User: What surface does the binder cover on this target, a bacterial carrier domain-containing protein?

Target sequence: MMTDQAETKLQDIVRAALDLPRDADVTTARQTGLEAWDSLAHVSLMLAIESEFALSIDIADQIHLTSYPAIRHYLEEQGV

Starting binder sequence: SRKKAIERLDQLLPAIQAQMQALIDILDDDDDDDDDDDDDDDDVKAIIKEEIEDLEPFYANAPSILKALMS

Advisor: It covers a largely hydrophobic patch with a polar rim. The binder's first helix lies across target V43, I59, Q62, I63 and H64, with binder R8 forming a salt bridge to target E50. Its second helix meets target Q31, T32, S39, L40 and H42. All structures and binding effects here come from computation, not experiment.

User: Taking the starting binder as the baseline, what do the mutations A15→K and I16→V do?

Advisor: Predicted binding is weaker, so the baseline stays. In the first helix, A15 grazes target I59 and I63, and I16 rests on I63. The variant has no reliable pose. A charged lysine may suit this greasy spot poorly, though the smaller valine could also matter.

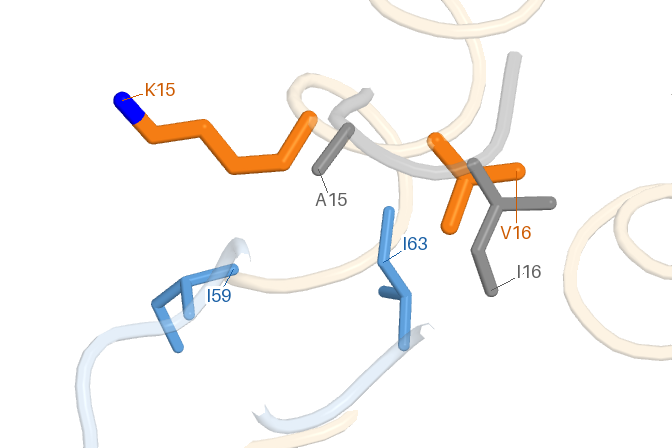
A15→K and I16→V near target I59 and I63, with old side chains gray, new ones orange and target residues blue. Each close-up shows one of several predicted models, with close polar atoms joined by dashes; only those that persist from model to model count as bonds in the text.

User: What about L9→N with D54→Q?

Advisor: Predicted affinity decreases, and both are dropped. First-helix L9 sits against target V43, and second-helix D54 against target T32. Making a hydrophobic contact polar is a plausible cost, but no pose emerges clearly enough to check.

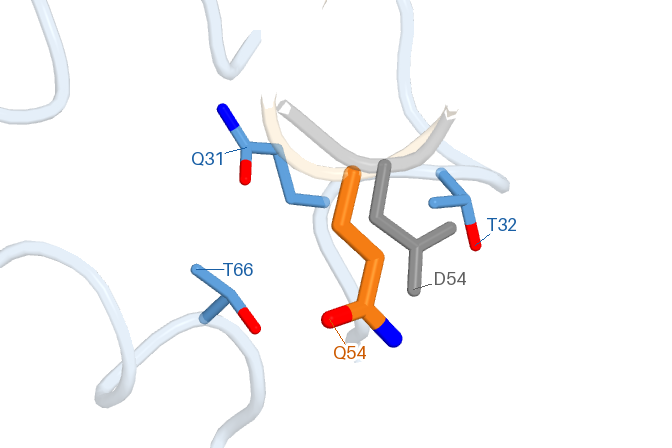
D54→Q near target Q31, T32 and T66.

User: And N61→D?

Advisor: Predicted binding is stronger, making this the new baseline. In the second helix, N61 only brushes target S39, whereas aspartate hydrogen-bonds to it. The carboxylate is probably a better acceptor than the similarly sized amide.

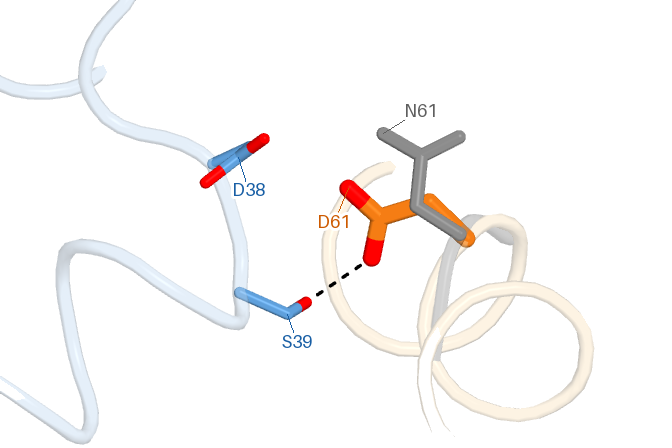
N61→D beside target D38 and S39.

User: How do I16→Y, F58→Q and I65→T fare together?

Advisor: Predicted affinity increases, and all three carry forward. Y16 keeps the packing on target I63. In the second helix, F58 lies along the target's rim, bonding to S39 through a backbone hydrogen bond; Q58 hydrogen-bonds to target Q31 and the backbone of W37 and S39. T65 still touches target L40 and adds a hydrogen bond to S39. Polar partners seem to suit this rim, though no single mutation can take the credit.

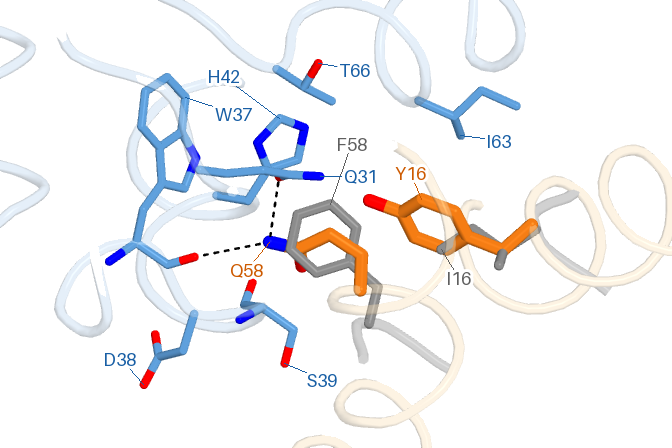
F58→Q and I16→Y with target Q31, W37, S39, H42 and I63.

User: What happens with A62→S?

Advisor: Predicted binding is much weaker, so alanine stays. Binder A62, in the second helix, just reaches target S39, and the variant has no dependable pose. Perhaps a hydroxyl lacks room there, or serine's lower helix preference unsettles the neighboring contacts.

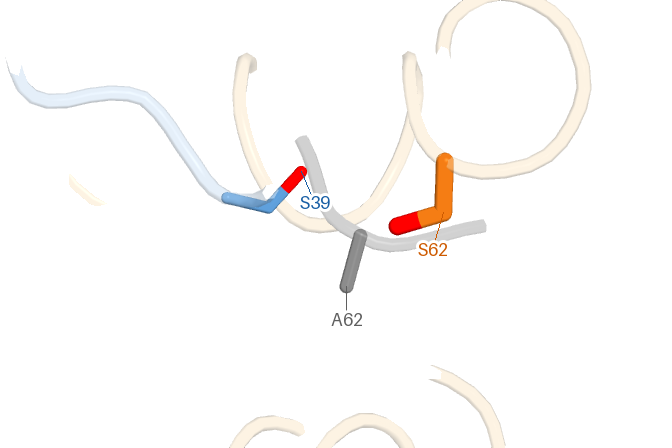
A62→S beside target S39.

User: How about K4→R, A5→I and R8→K, all in the first helix?

Advisor: Predicted affinity decreases, and none is kept. Position 4 still skims target L47. I5 packs on target L40 and V43, where alanine only grazes V43 and L47. K8 preserves arginine's contacts, including the salt bridge. Elsewhere, binder L12 leaves target Q62, and binder D54 and Q58 lose hydrogen bonds to target Q31, suggesting a shifted fit of uncertain cause.

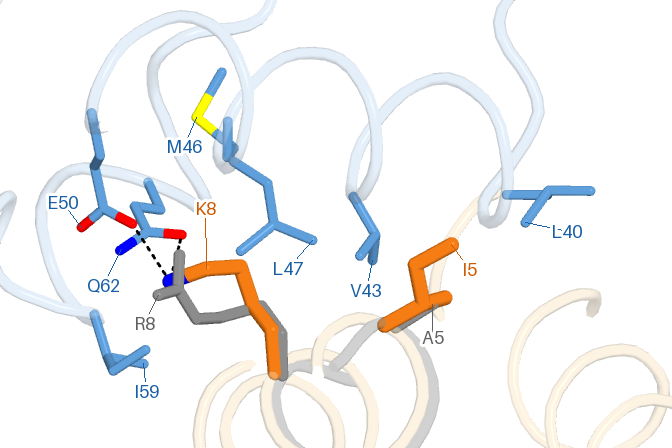
R8→K and A5→I with target L40, V43, L47, E50 and Q62.

User: What do R8→D and D61→E give?

Advisor: Predicted binding is far weaker, leaving the baseline in place. No convincing pose forms. R8 packs against target V43 and L47, hydrogen-bonds to Q62 and pairs with E50, which would likely repel an aspartate. The longer E61 may also miss D61's hydrogen bonds to target S39.

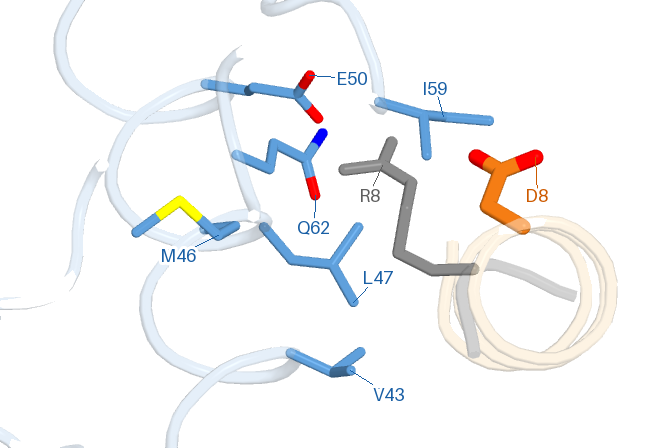
R8→D with target V43, L47, E50 and Q62.

User: And D54→F?

Advisor: Predicted affinity falls sharply, so it is rejected. Packing on target Q31, T32 and T66 replaces a backbone hydrogen bond to Q31. Meanwhile binder L55 loses target I63 and H64, and binder L12 loses target Q62. The ring may disturb how the helices sit.

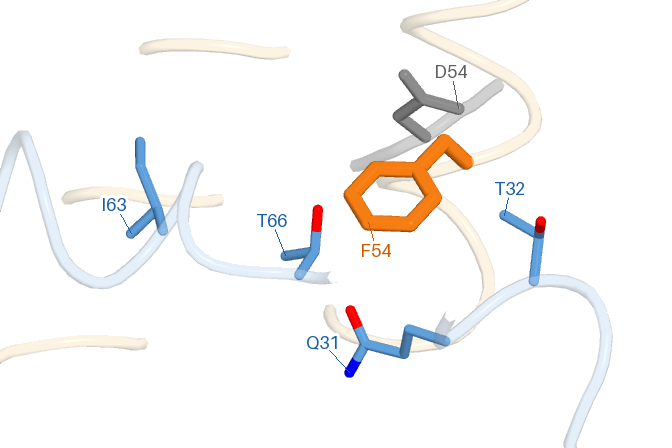
D54→F with target Q31, T32, I63 and T66.

User: What comes of K4→L with E53→A?

Advisor: Predicted binding is stronger, and the variant becomes the baseline. L4 skims target L47 as lysine does, while second-helix A53 gives up a faint contact with target T32. Binder D54 and Q58 lose backbone hydrogen bonds, and binder L55 leaves target H64. The contacts don't explain the gain.

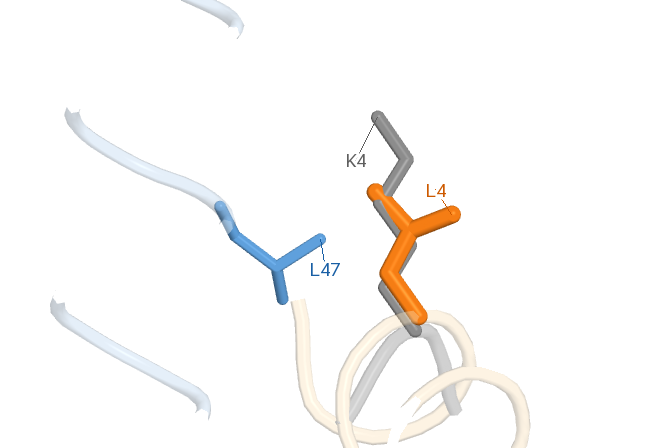
K4→L beside target L47.

User: What about A5→L and A22→F?

Advisor: Predicted affinity increases, and both join the baseline. Where A5 only grazes the target, leucine packs on its V43, S44 and L47. Binder L12 also takes over from L9 against target V43. Position 22, in the first helix, has no lasting contact either way, so better hydrophobic cover from L5 is the likelier explanation, though it is not isolated.

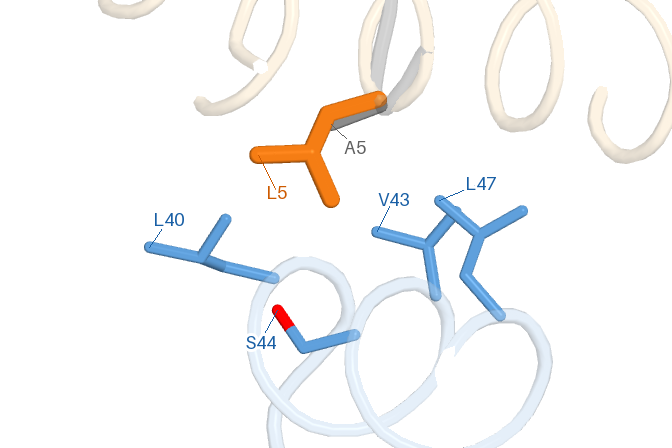
A5→L with target L40, V43, S44 and L47.

User: How does a variant with K3→Q, D40→R and A62→S do?

Advisor: Predicted binding is much weaker, with no trustworthy pose, so it is discarded. First-helix K3 and second-helix D40 make no steady contact with the target. A62→S is harmful alone and could account for this.

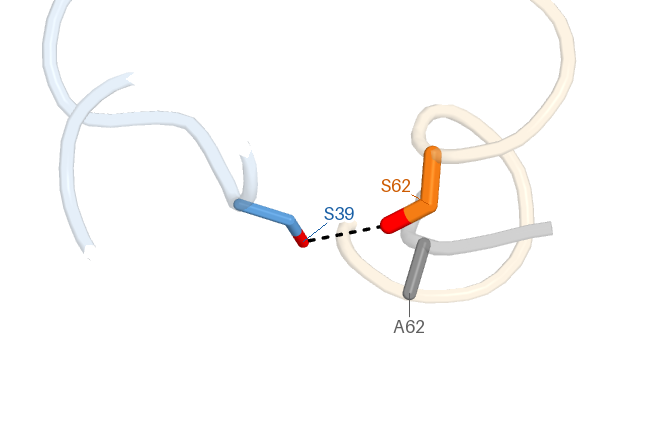
A62→S next to target S39.

User: And M20→I with D54→F?

Advisor: Predicted affinity decreases greatly, and neither is kept. Position 20, in the first helix, stays off the target. D54, which now hydrogen-bonds to target T32, trades that bond for ring packing on Q31, T32 and T66, and binder L12 again loses target Q62. Phenylalanine is the likely cause.

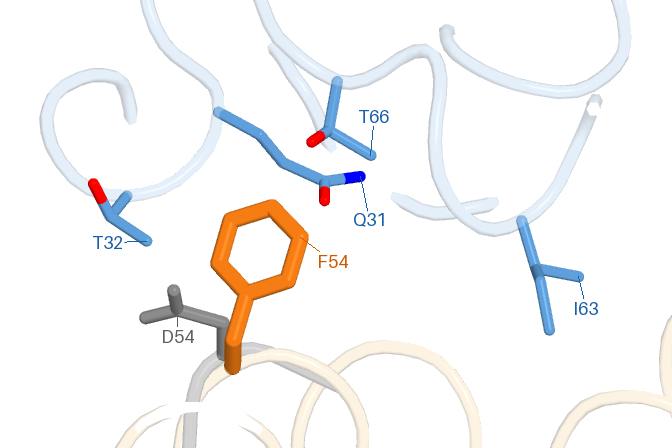
D54→F near target Q31, T32, I63 and T66.

User: What about I47→R with A62→S?

Advisor: Predicted binding is far weaker, so the baseline holds. Second-helix position 47 has no regular target contact with either side chain. S62 loses alanine's light touch on target S39, while binder L12 and Q19 leave target Q62 and H64. Serine is again the main suspect.

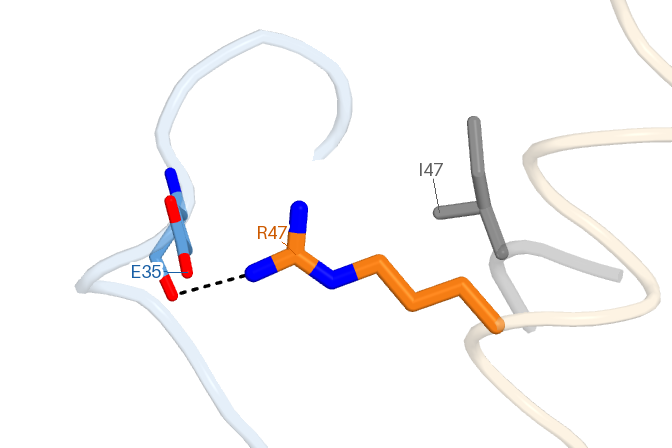
I47→R near target E35, with the old binder laid onto the new pose.

User: What does A62→S do alone on this baseline?

Advisor: Predicted affinity drops steeply, and it is set aside. Again there is no reliable pose. However lightly alanine touches target S39, this position seems sensitive to a small change.

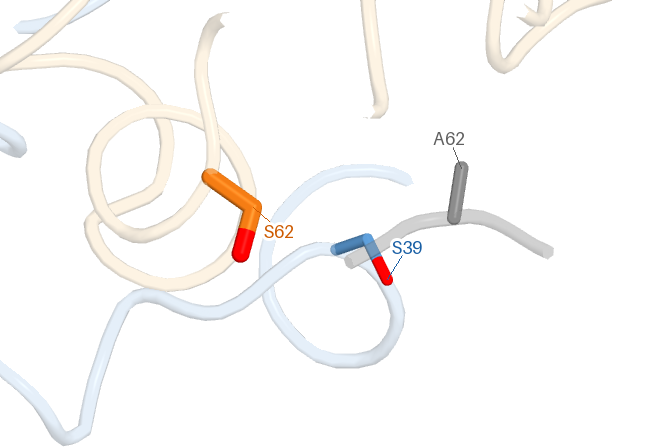
A62→S beside target S39, with the variant laid onto the earlier design's pose.

User: And D54→F alone?

Advisor: Predicted binding is much weaker, so aspartate remains. The ring rests on target T32 but cannot replace the hydrogen bond. No other contact is lost this time, which suggests bulky nonpolar chemistry is itself unsuited to this spot.

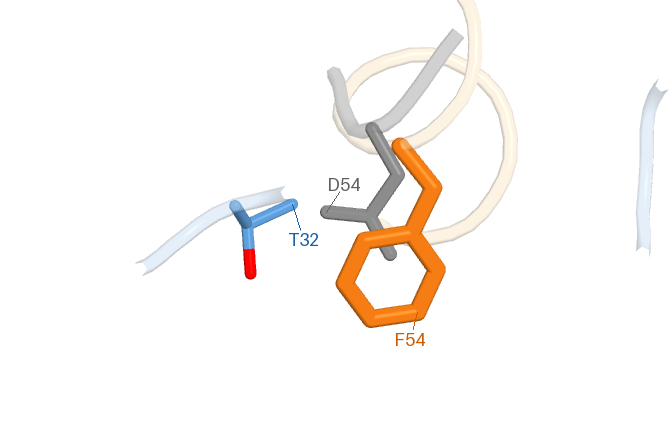
D54→F beside target T32.

User: How about D61→P with A62→S?

Advisor: Predicted affinity decreases sharply, and both are rejected. The pose is unresolved. Proline removes the carboxylate that bonds to target S39 and tends to disrupt helices, but its effect cannot be separated from the serine's.

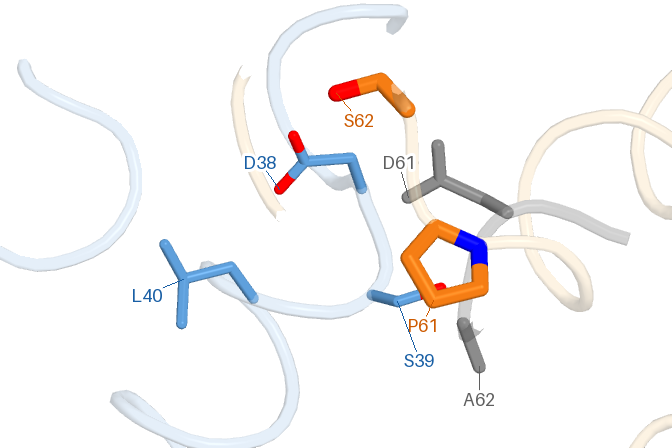
D61→P and A62→S with target D38, S39 and L40.

User: What does D36→V with D54→F give?

Advisor: Predicted binding is far weaker, and the baseline stands. Position 36, in the binder's loop, makes no steady target contact before or after. F54 again swaps the hydrogen bond to target T32 for packing, which probably explains the result.

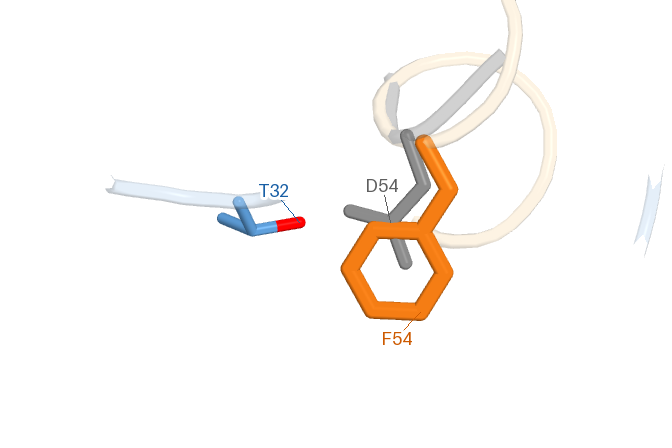
D54→F next to target T32.

User: What about D41→S?

Advisor: Predicted affinity is essentially unchanged, so the baseline keeps aspartate. Neither side chain at this second-helix position engages the target, so the charge appears to matter little.

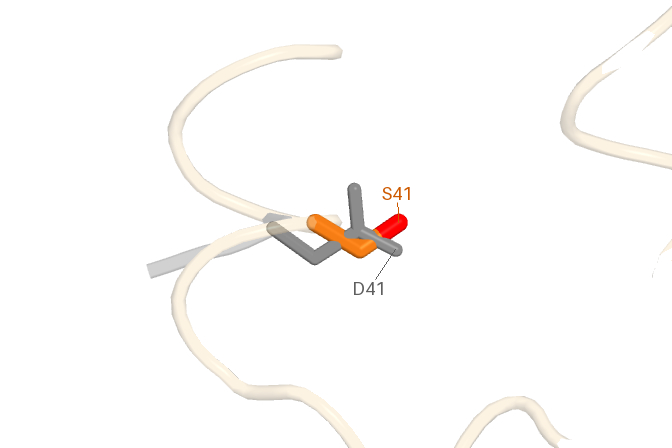
D41→S, with no target residue close enough to be drawn.

User: And D10→Q?

Advisor: Predicted binding is about the same, and it is not adopted. This first-helix position stays clear of the target. Binder L55 gains packing on target I63 while binder Q58 loses its hydrogen bond to target Q31, changes that may offset each other.

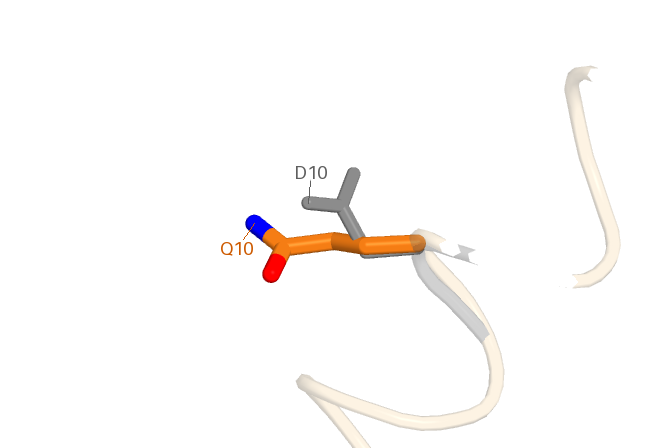
D10→Q, with no target residue near enough to be drawn.

User: Which design is best overall?

Advisor: The baseline carrying K4→L, A5→L, I16→Y, A22→F, E53→A, F58→Q, N61→D and I65→T. Its predicted binding is far stronger than the starting binder's, and its interface is modelled with confidence.

Final binder sequence: SRKLLIERLDQLLPAYQAQMQFLIDILDDDDDDDDDDDDDDDDVKAIIKEEIADLEPQYADAPSTLKALMS

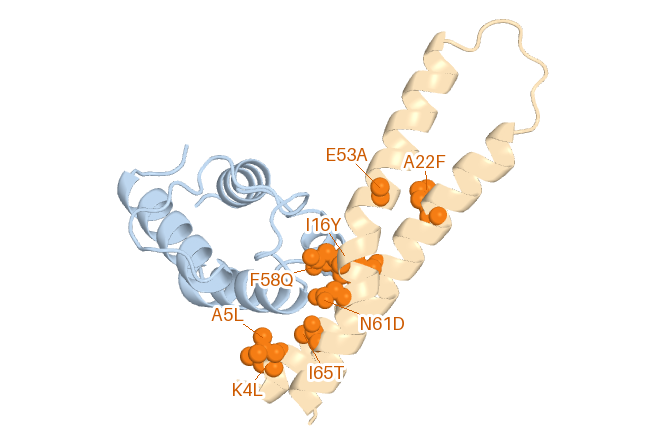
The whole final complex, with the target pale blue, the binder pale orange and side chains that differ from the start as orange spheres.

User: So what does this target want from a binder?

Advisor: The predictions favor hydrophobic cover from the first helix and hydrogen bonds from the second. In the first, binder L5 and L12 cover target V43, L47 and I59, while A15 and Y16 meet target I63. Binder Q11 and Q19 rest on target I59 and H64, respectively. Position 8 suits a long, positive side chain that can reach target E50, with arginine retained.

In the second helix, the favored side chains are polar: binder E51 bonds to target H64, D54 to target T32, Q58 to target Q31 and the W37 backbone, and D61 and T65 to target S39. Aspartate at 61 is favored over asparagine despite the like charge of target D38 nearby.

The clearest things to avoid are serine at binder position 62 and phenylalanine at 54, each of which greatly weakens predicted binding alone. A negative charge at 8, asparagine at 9, lysine at 15 and proline at 61 also look unfavorable, though they appear only alongside other mutations.